How could a helical binder grip a surface made largely of loops, where small side chains and exposed backbone lay beside a cluster of acidic residues? That was the problem posed by this site on a CBS domain-containing protein from Gammaproteobacteria.

The target sequence was: MSDLTVSALMGKHPMAIALGTELTEVVEQLLQHKASGLPVVDANQRVVGFVSEQDCLRKLLVSSYHCEGSLIVDEFMHGEPLTVKESDSVVDVAEQMVNQKPKVYPVVDDQKRLVGLLSRHQVLRALKDTRRACDA

The starting minibinder was: SMAEILMEMLKQEKSEFREVMREVEDIVQDIYQEAMEEIKNGGGDEELEEEVEEIRDIIMMELTMIQARFNSFIRNMKEIVEEMEEQ

The predicted pose of the binder on its target:
């Protein structure tokens, strides 16, 4: 069994949401990138949260009833996102995905700076390709 | 009140900064698309296309970090103004 690492599969130079971004702008960025969720970064590129379309939908419904004018991503993001590192084994990450069910992991370095994104789709493709040698 | 005036100024500055950043993001995207069209019109080159995409993505992350820095400044200023109102 080959030792595939996260760095071999991950998308480099990922998109992220700036900490402090207004709810409506977060929604625009999610839609523009066709993303179900994105990491939130501070001014030092450190991952400080994760926000999903579902998080935004919930807040938009509440906001429409109460007319809140200054809701920022800091207030509704997940502040302790699950992350992985470049050197992590893809098999170990796949096991985590089965148990914890994230669609996307932010990939971080030792200083928690965002260096990539690893999607469930990328993991599935890699594992399928590994099995291809057995099915040929 | 002074606090109300300051809060409105901070809100306006954040909005104007976002608009300037959006204009820069649009310019980056326009340059990216023009470069990709020239590569494809020249017969295509996957390696060059990947390099152009990488450069666009690097610039976009820098713009995101600039936005996060400005948002932090605005948040700090709003906290100061709110503390003034409590006194």

The binder's first helix faced the target's acidic residues, while its second ran along the loops. Every structure and outcome here came from computation, and none was checked by experiment. Each trial made replacements in the template, meaning the best design up to that point.

The first trial was Asp57Glu + Ala68Arg. The binder's Asp57 had rested against target His13, and its Ala68 against target Ala18, Asp42 and Ala43. The pair was predicted to impair binding severely, and no reliable complex emerged. Arginine may have been too large for alanine's space, though the replacements were not tested separately.

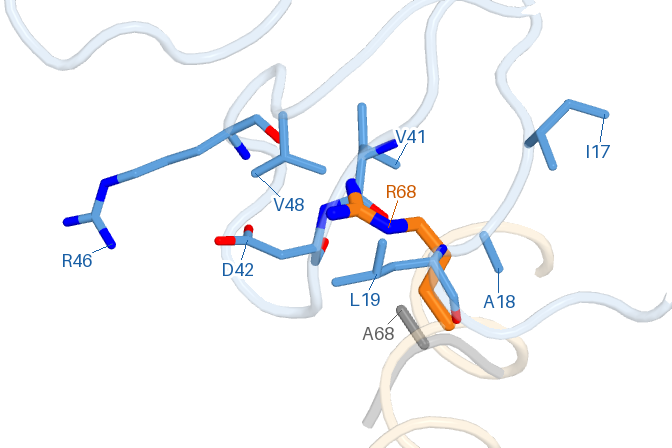
Ala68Arg laid onto the earlier pose near target Ala18, Val41 and Asp42, with the old side chain gray, the new one orange and target residues blue. The close-ups each come from a single predicted structure, whose polar contacts are dashed; some don't hold up in repeat predictions, and the text doesn't count them.

Asn71Gln lengthened a binder side chain that hydrogen-bonded to the backbone of target Leu19 and touched Gly20. Predicted affinity was far lower, and the binder's position became uncertain. Glutamine offered the same amide, but an extra methylene probably carried it past its backbone partner.

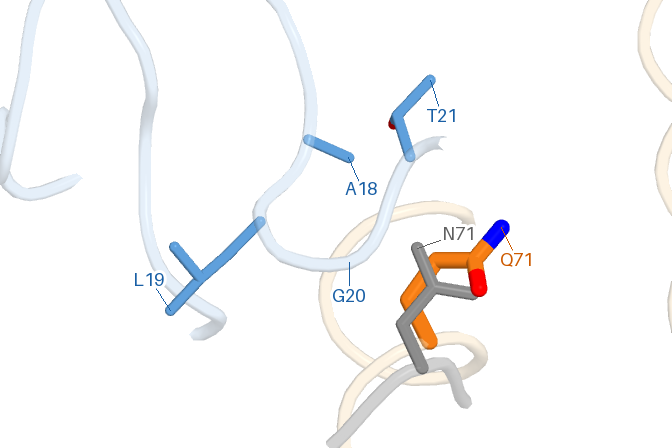
Asn71Gln beside target Leu19 and Gly20.

In Glu54Leu, the binder gave up a glutamate that leaned on target His13 and hydrogen-bonded to it. Computed binding went down. Leucine found no lasting contact, and binder Ile58 also left His13. The binder's Glu53 and Asp57 made new contacts with the histidine, apparently without making up the loss.

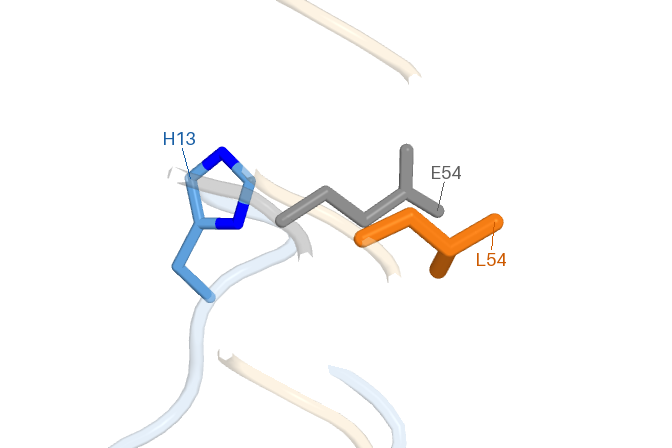
Glu54Leu near target His13.

Lys14Leu removed the binder's salt bridge to target Glu22 and a hydrogen bond to the Gly20 backbone. The modelled interface deteriorated sharply. Leucine only grazed Glu22, and binder Arg18, Glu54 and Ile58 lost interactions too, suggesting that the charged lysine helped to position the whole binder.

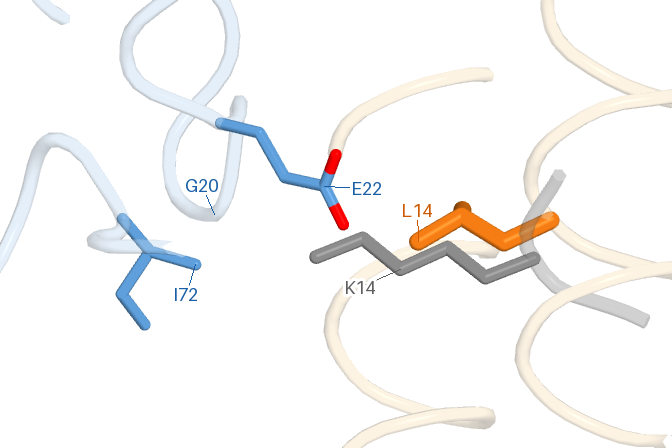
Lys14Leu with target Gly20 and Glu22.

One turn along, Arg18Phe replaced a binder arginine that lay against target Glu25 and formed a salt bridge with it. Predicted binding was essentially unchanged. The ring settled on target Thr21 and Glu25, while binder Thr64 and Gln67 gained hydrogen bonds, which perhaps offset the lost charge pair. The template kept its arginine.

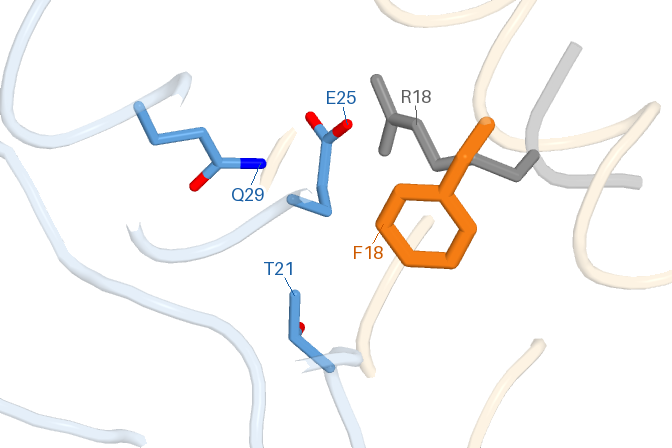
Arg18Phe beside target Thr21 and Glu25.

Arg18Ile + Arg22His changed both binder arginines that paired with target Glu25. Predicted affinity was lower. Isoleucine hardly reached that glutamate, though histidine hydrogen-bonded to it. Shorter side chains seemed a poor exchange, but neither could be blamed alone.

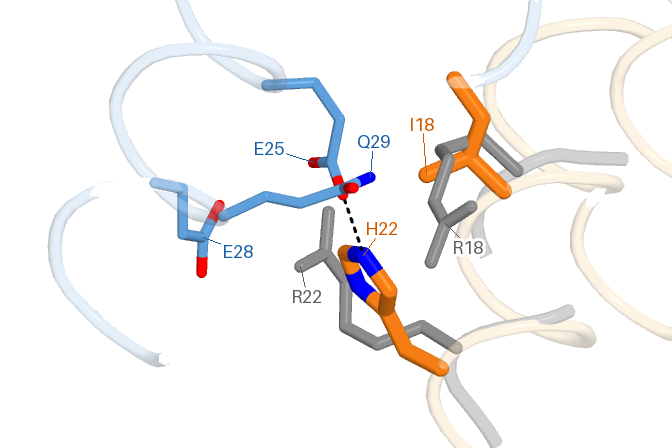
Arg18Ile + Arg22His facing target Glu25 and Glu28.

Arg18Ser + Arg75Ser altered the binder's partners for target Glu25 and Asp74, each held by a salt bridge. Computed binding fell a long way. Neither serine stayed in contact with the target, probably because both lacked the reach and charge to engage those acids.

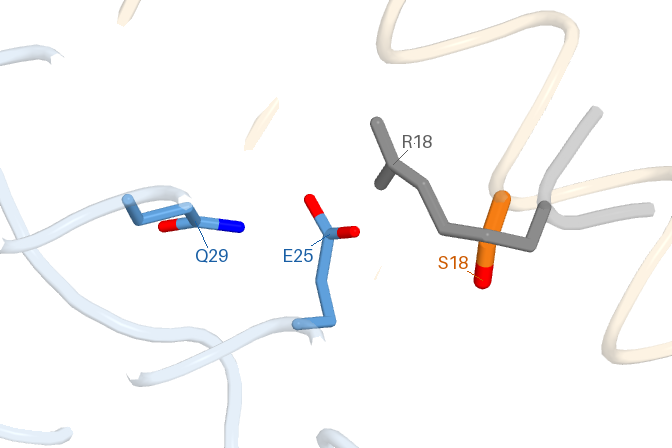
Arg18Ser near target Glu25 and Gln29.

Next came Glu25Arg + Asp57Asn. The binder's own Glu25 had made no steady contact, and its Asp57 lay against target His13. Predicted binding was improved, and this became the template. The new Arg25 formed a salt bridge with target Glu25 and touched Gln29, while Asn57 hydrogen-bonded to the His13 backbone and packed against His13 and Met15. Binder Arg18 switched to target Glu22, and binder Lys14 lost its backbone bond. Reversing a charge near the acids and supplying a hydrogen-bond donor both made chemical sense, but their contributions could not be separated.

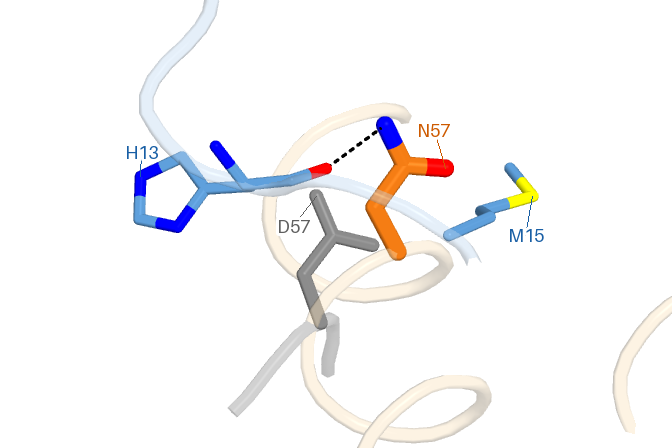
Asp57Asn beside target His13 and Met15.

Gln67Leu changed a binder residue lying on target Ala18. Predicted affinity stayed about level. Leucine covered the same alanine, so this contact apparently did not need an amide. The replacement was not kept.

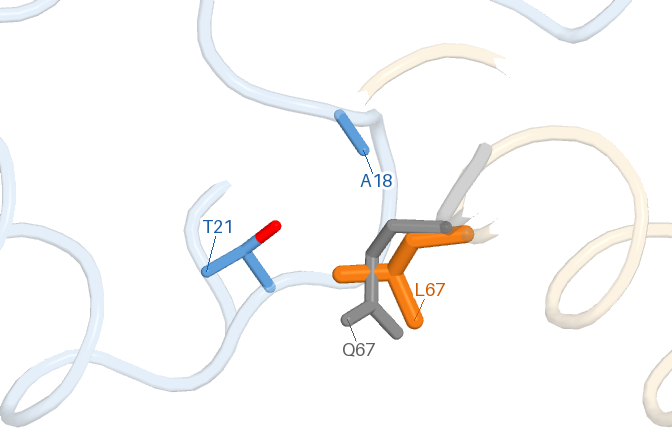
Gln67Leu near target Ala18 and Thr21.

With Arg22Tyr, the binder exchanged an arginine paired with target Glu25 for an aromatic residue. Computed binding held roughly steady, and the template stayed. Tyrosine rested on target Glu28, and with binder Arg25 now serving target Glu25, the old salt bridge may have been dispensable.

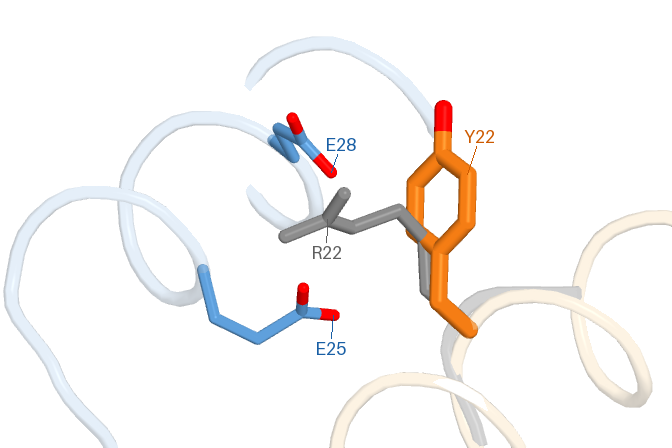
Arg22Tyr with target Glu25 and Glu28.

Arg75Pro replaced the binder's salt-bridge partner for target Asp74. It was predicted to impair binding greatly. Like serine earlier, proline made no lasting contact. Lacking a backbone NH, it may also have disturbed the helix, so the loss could not be assigned to charge alone.

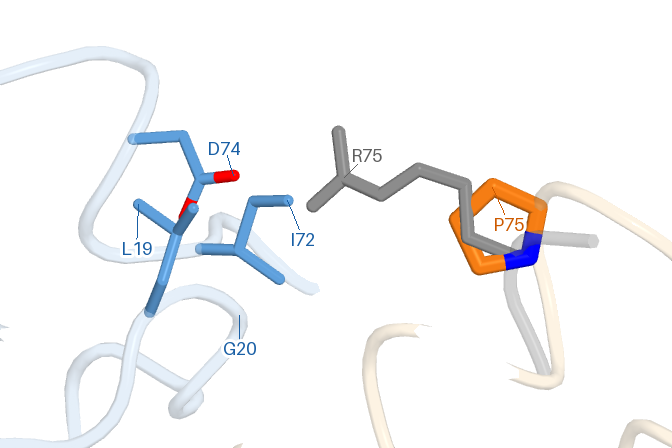
Arg75Pro near target Ile72 and Asp74.

Met60Phe concerned a binder methionine that touched target His33. The modelled interface improved, and the replacement was carried forward. Phenylalanine contacted both Met15 and His33, and its broad, rigid ring probably covered that patch better than a flexible chain. Binder Arg22 also gained a salt bridge to target Glu28.

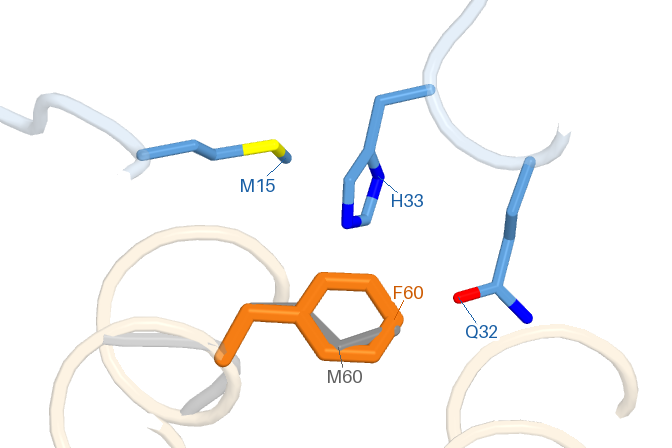
Met60Phe with target Met15 and His33.

Ala68Asn put an amide where the binder's methyl group met target Ala18. Predicted binding was drastically reduced, with no dependable pose. As with arginine here, the likely difficulty was a larger, polar group in a tight space.

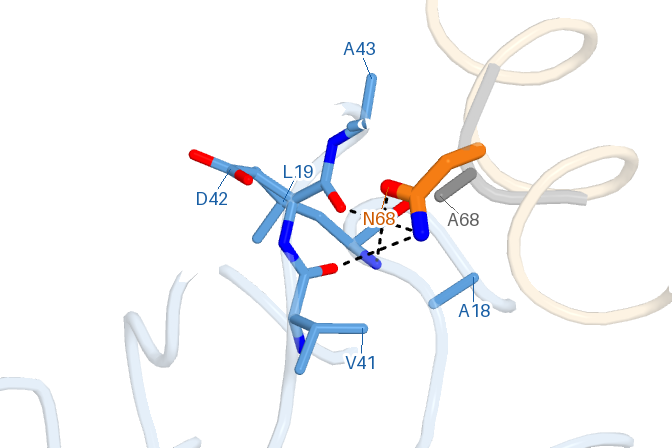
Ala68Asn near target Ala18, Val41 and Asp42.

Arg69Lys changed a binder residue that by now only brushed target Ala43. Predicted affinity was much the same. Lysine packed against Ala43 and hydrogen-bonded to its backbone, but binder Arg22 and Asn57 lost interactions, perhaps cancelling the gain. Arginine stayed.

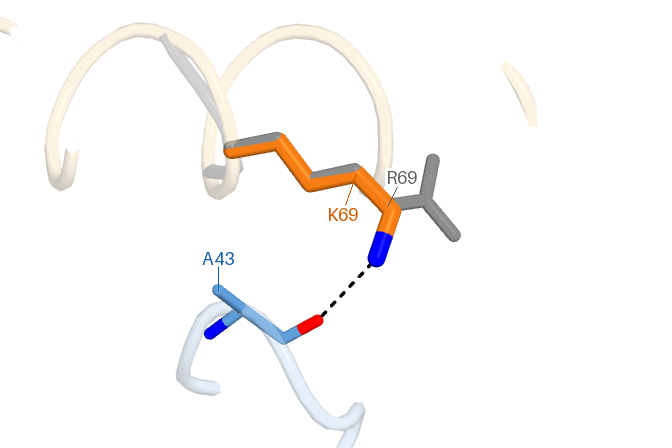
Arg69Lys beside target Ala43.

Met65Gln replaced a binder methionine spanning target Ala43 and Gln45. Computed binding dropped steeply. Glutamine kept only Gln45, and binder Asn57 came away from His13. Although the side chains were similar in length, the nonpolar one seemed better suited to lying on alanine.

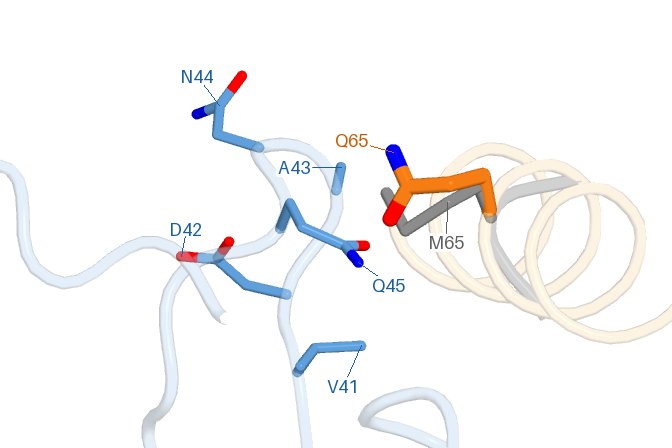
Met65Gln along target Ala43, Asn44 and Gln45.

In Thr64Phe, the original binder residue hydrogen-bonded to the backbone of target Ala16 and nestled against Ala16, Ile17 and Ala18. Predicted affinity was much lower, and the model could not place the binder with confidence. The ring had no hydroxyl to offer and was probably too bulky so near the loop.

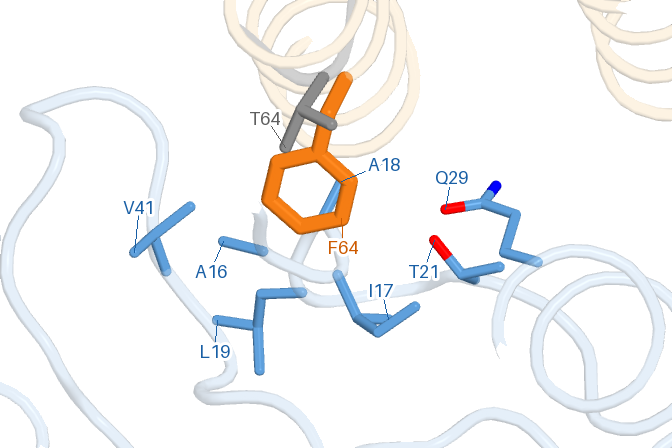
Thr64Phe laid onto the earlier pose beside target Ala16, Ile17 and Ala18.

Arg18Lys + Phe60Arg changed the binder's arginine paired with target Glu22 and its ring on target Met15 and His33. Predicted binding was greatly reduced, and no convincing complex formed. Placing a charge on the methionine patch was a plausible cause, but the shorter lysine could have contributed.

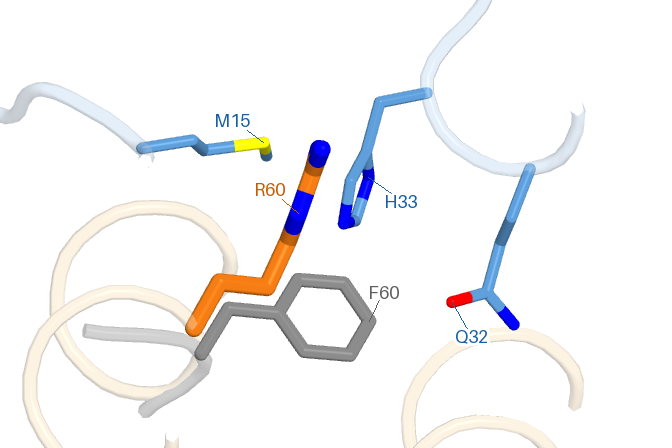
Phe60Arg laid onto the earlier pose near target Met15 and His33.

Ala68Gly removed the binder's methyl group from against target Ala18. The modelled interface deteriorated badly. Glycine scarcely touched Ala18 and Leu19, binder Asn71 gained bonds to target Gly20 and Thr21, and binder Arg18 and Arg22 lost contacts. Considering the larger residues tried here too, alanine seemed to fill the space just enough, and it also favored a helix more than glycine did.

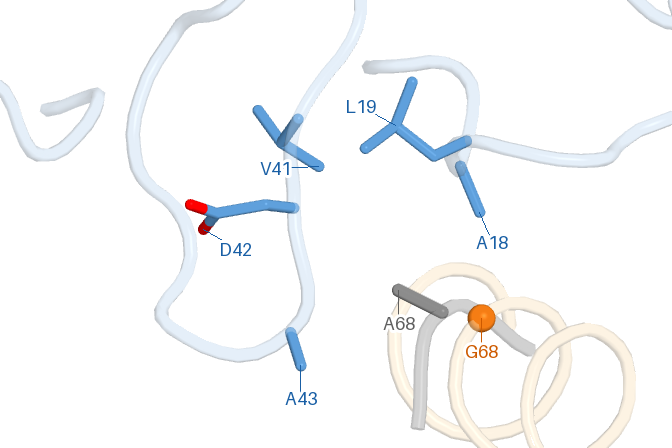
Ala68Gly near target Ala18 and Leu19.

Ile58Lys replaced a binder isoleucine resting on target His13. Predicted binding was about unchanged. Lysine made only glancing contact and salt bridges shifted on the first helix, suggesting that the isoleucine's packing contributed little. The template was retained.

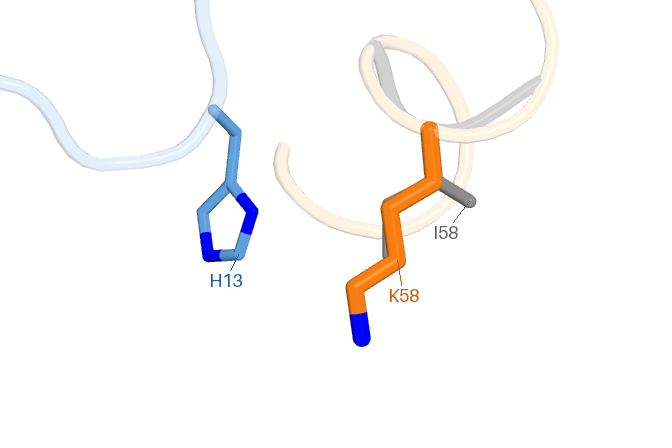
Ile58Lys beside target His13.

The best design overall carried Glu25Arg + Asp57Asn + Met60Phe. Its predicted binding was far better than the starting design's, and its interface was modelled with confidence.

Its sequence was: SMAEILMEMLKQEKSEFREVMREVRDIVQDIYQEAMEEIKNGGGDEELEEEVEEIRNIIFMELTMIQARFNSFIRNMKEIVEEMEEQ

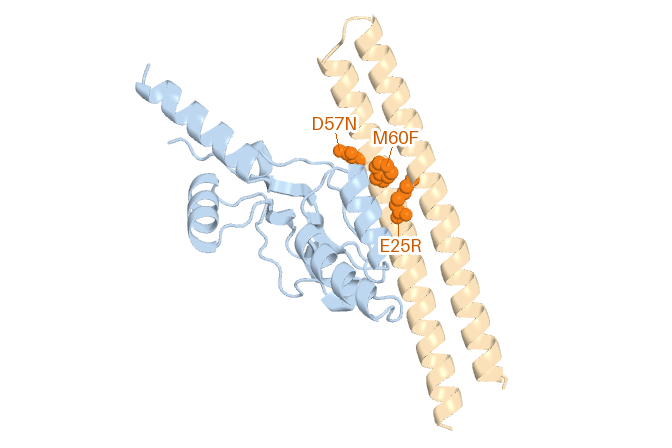
The final complex, with the target pale blue, the binder pale orange and side chains that differ from the start as orange spheres.

So what did this target want? Along its loops, the predictions favored a close fit: binder Thr64 and Asn71 hydrogen-bonding to the backbone, Ala68 against target Ala18, and nonpolar Met65 across target Ala43 and Gln45. They favored an aromatic ring at binder position 60, over target Met15 and His33, and Glu54 beside target His13, with Asn57 there as part of a successful pair.

Facing target Glu22, Glu25 and Glu28, the predictions favored long, positive side chains, especially binder Lys14, supported by Arg18, Arg22 and Arg25. An aromatic residue was tolerated at either 18 or 22, and binder positions 58, 67 and 69 also accepted the alternatives tried. Arg75 appeared worth keeping, although its salt bridge was not a steady feature of the final model.

The changes to avoid, by these predictions, were extra bulk at binder positions 64, 68 and 71, glycine at 68, proline at 75, a polar amide at 65, and leucine in place of the charged residues at 14 and 54.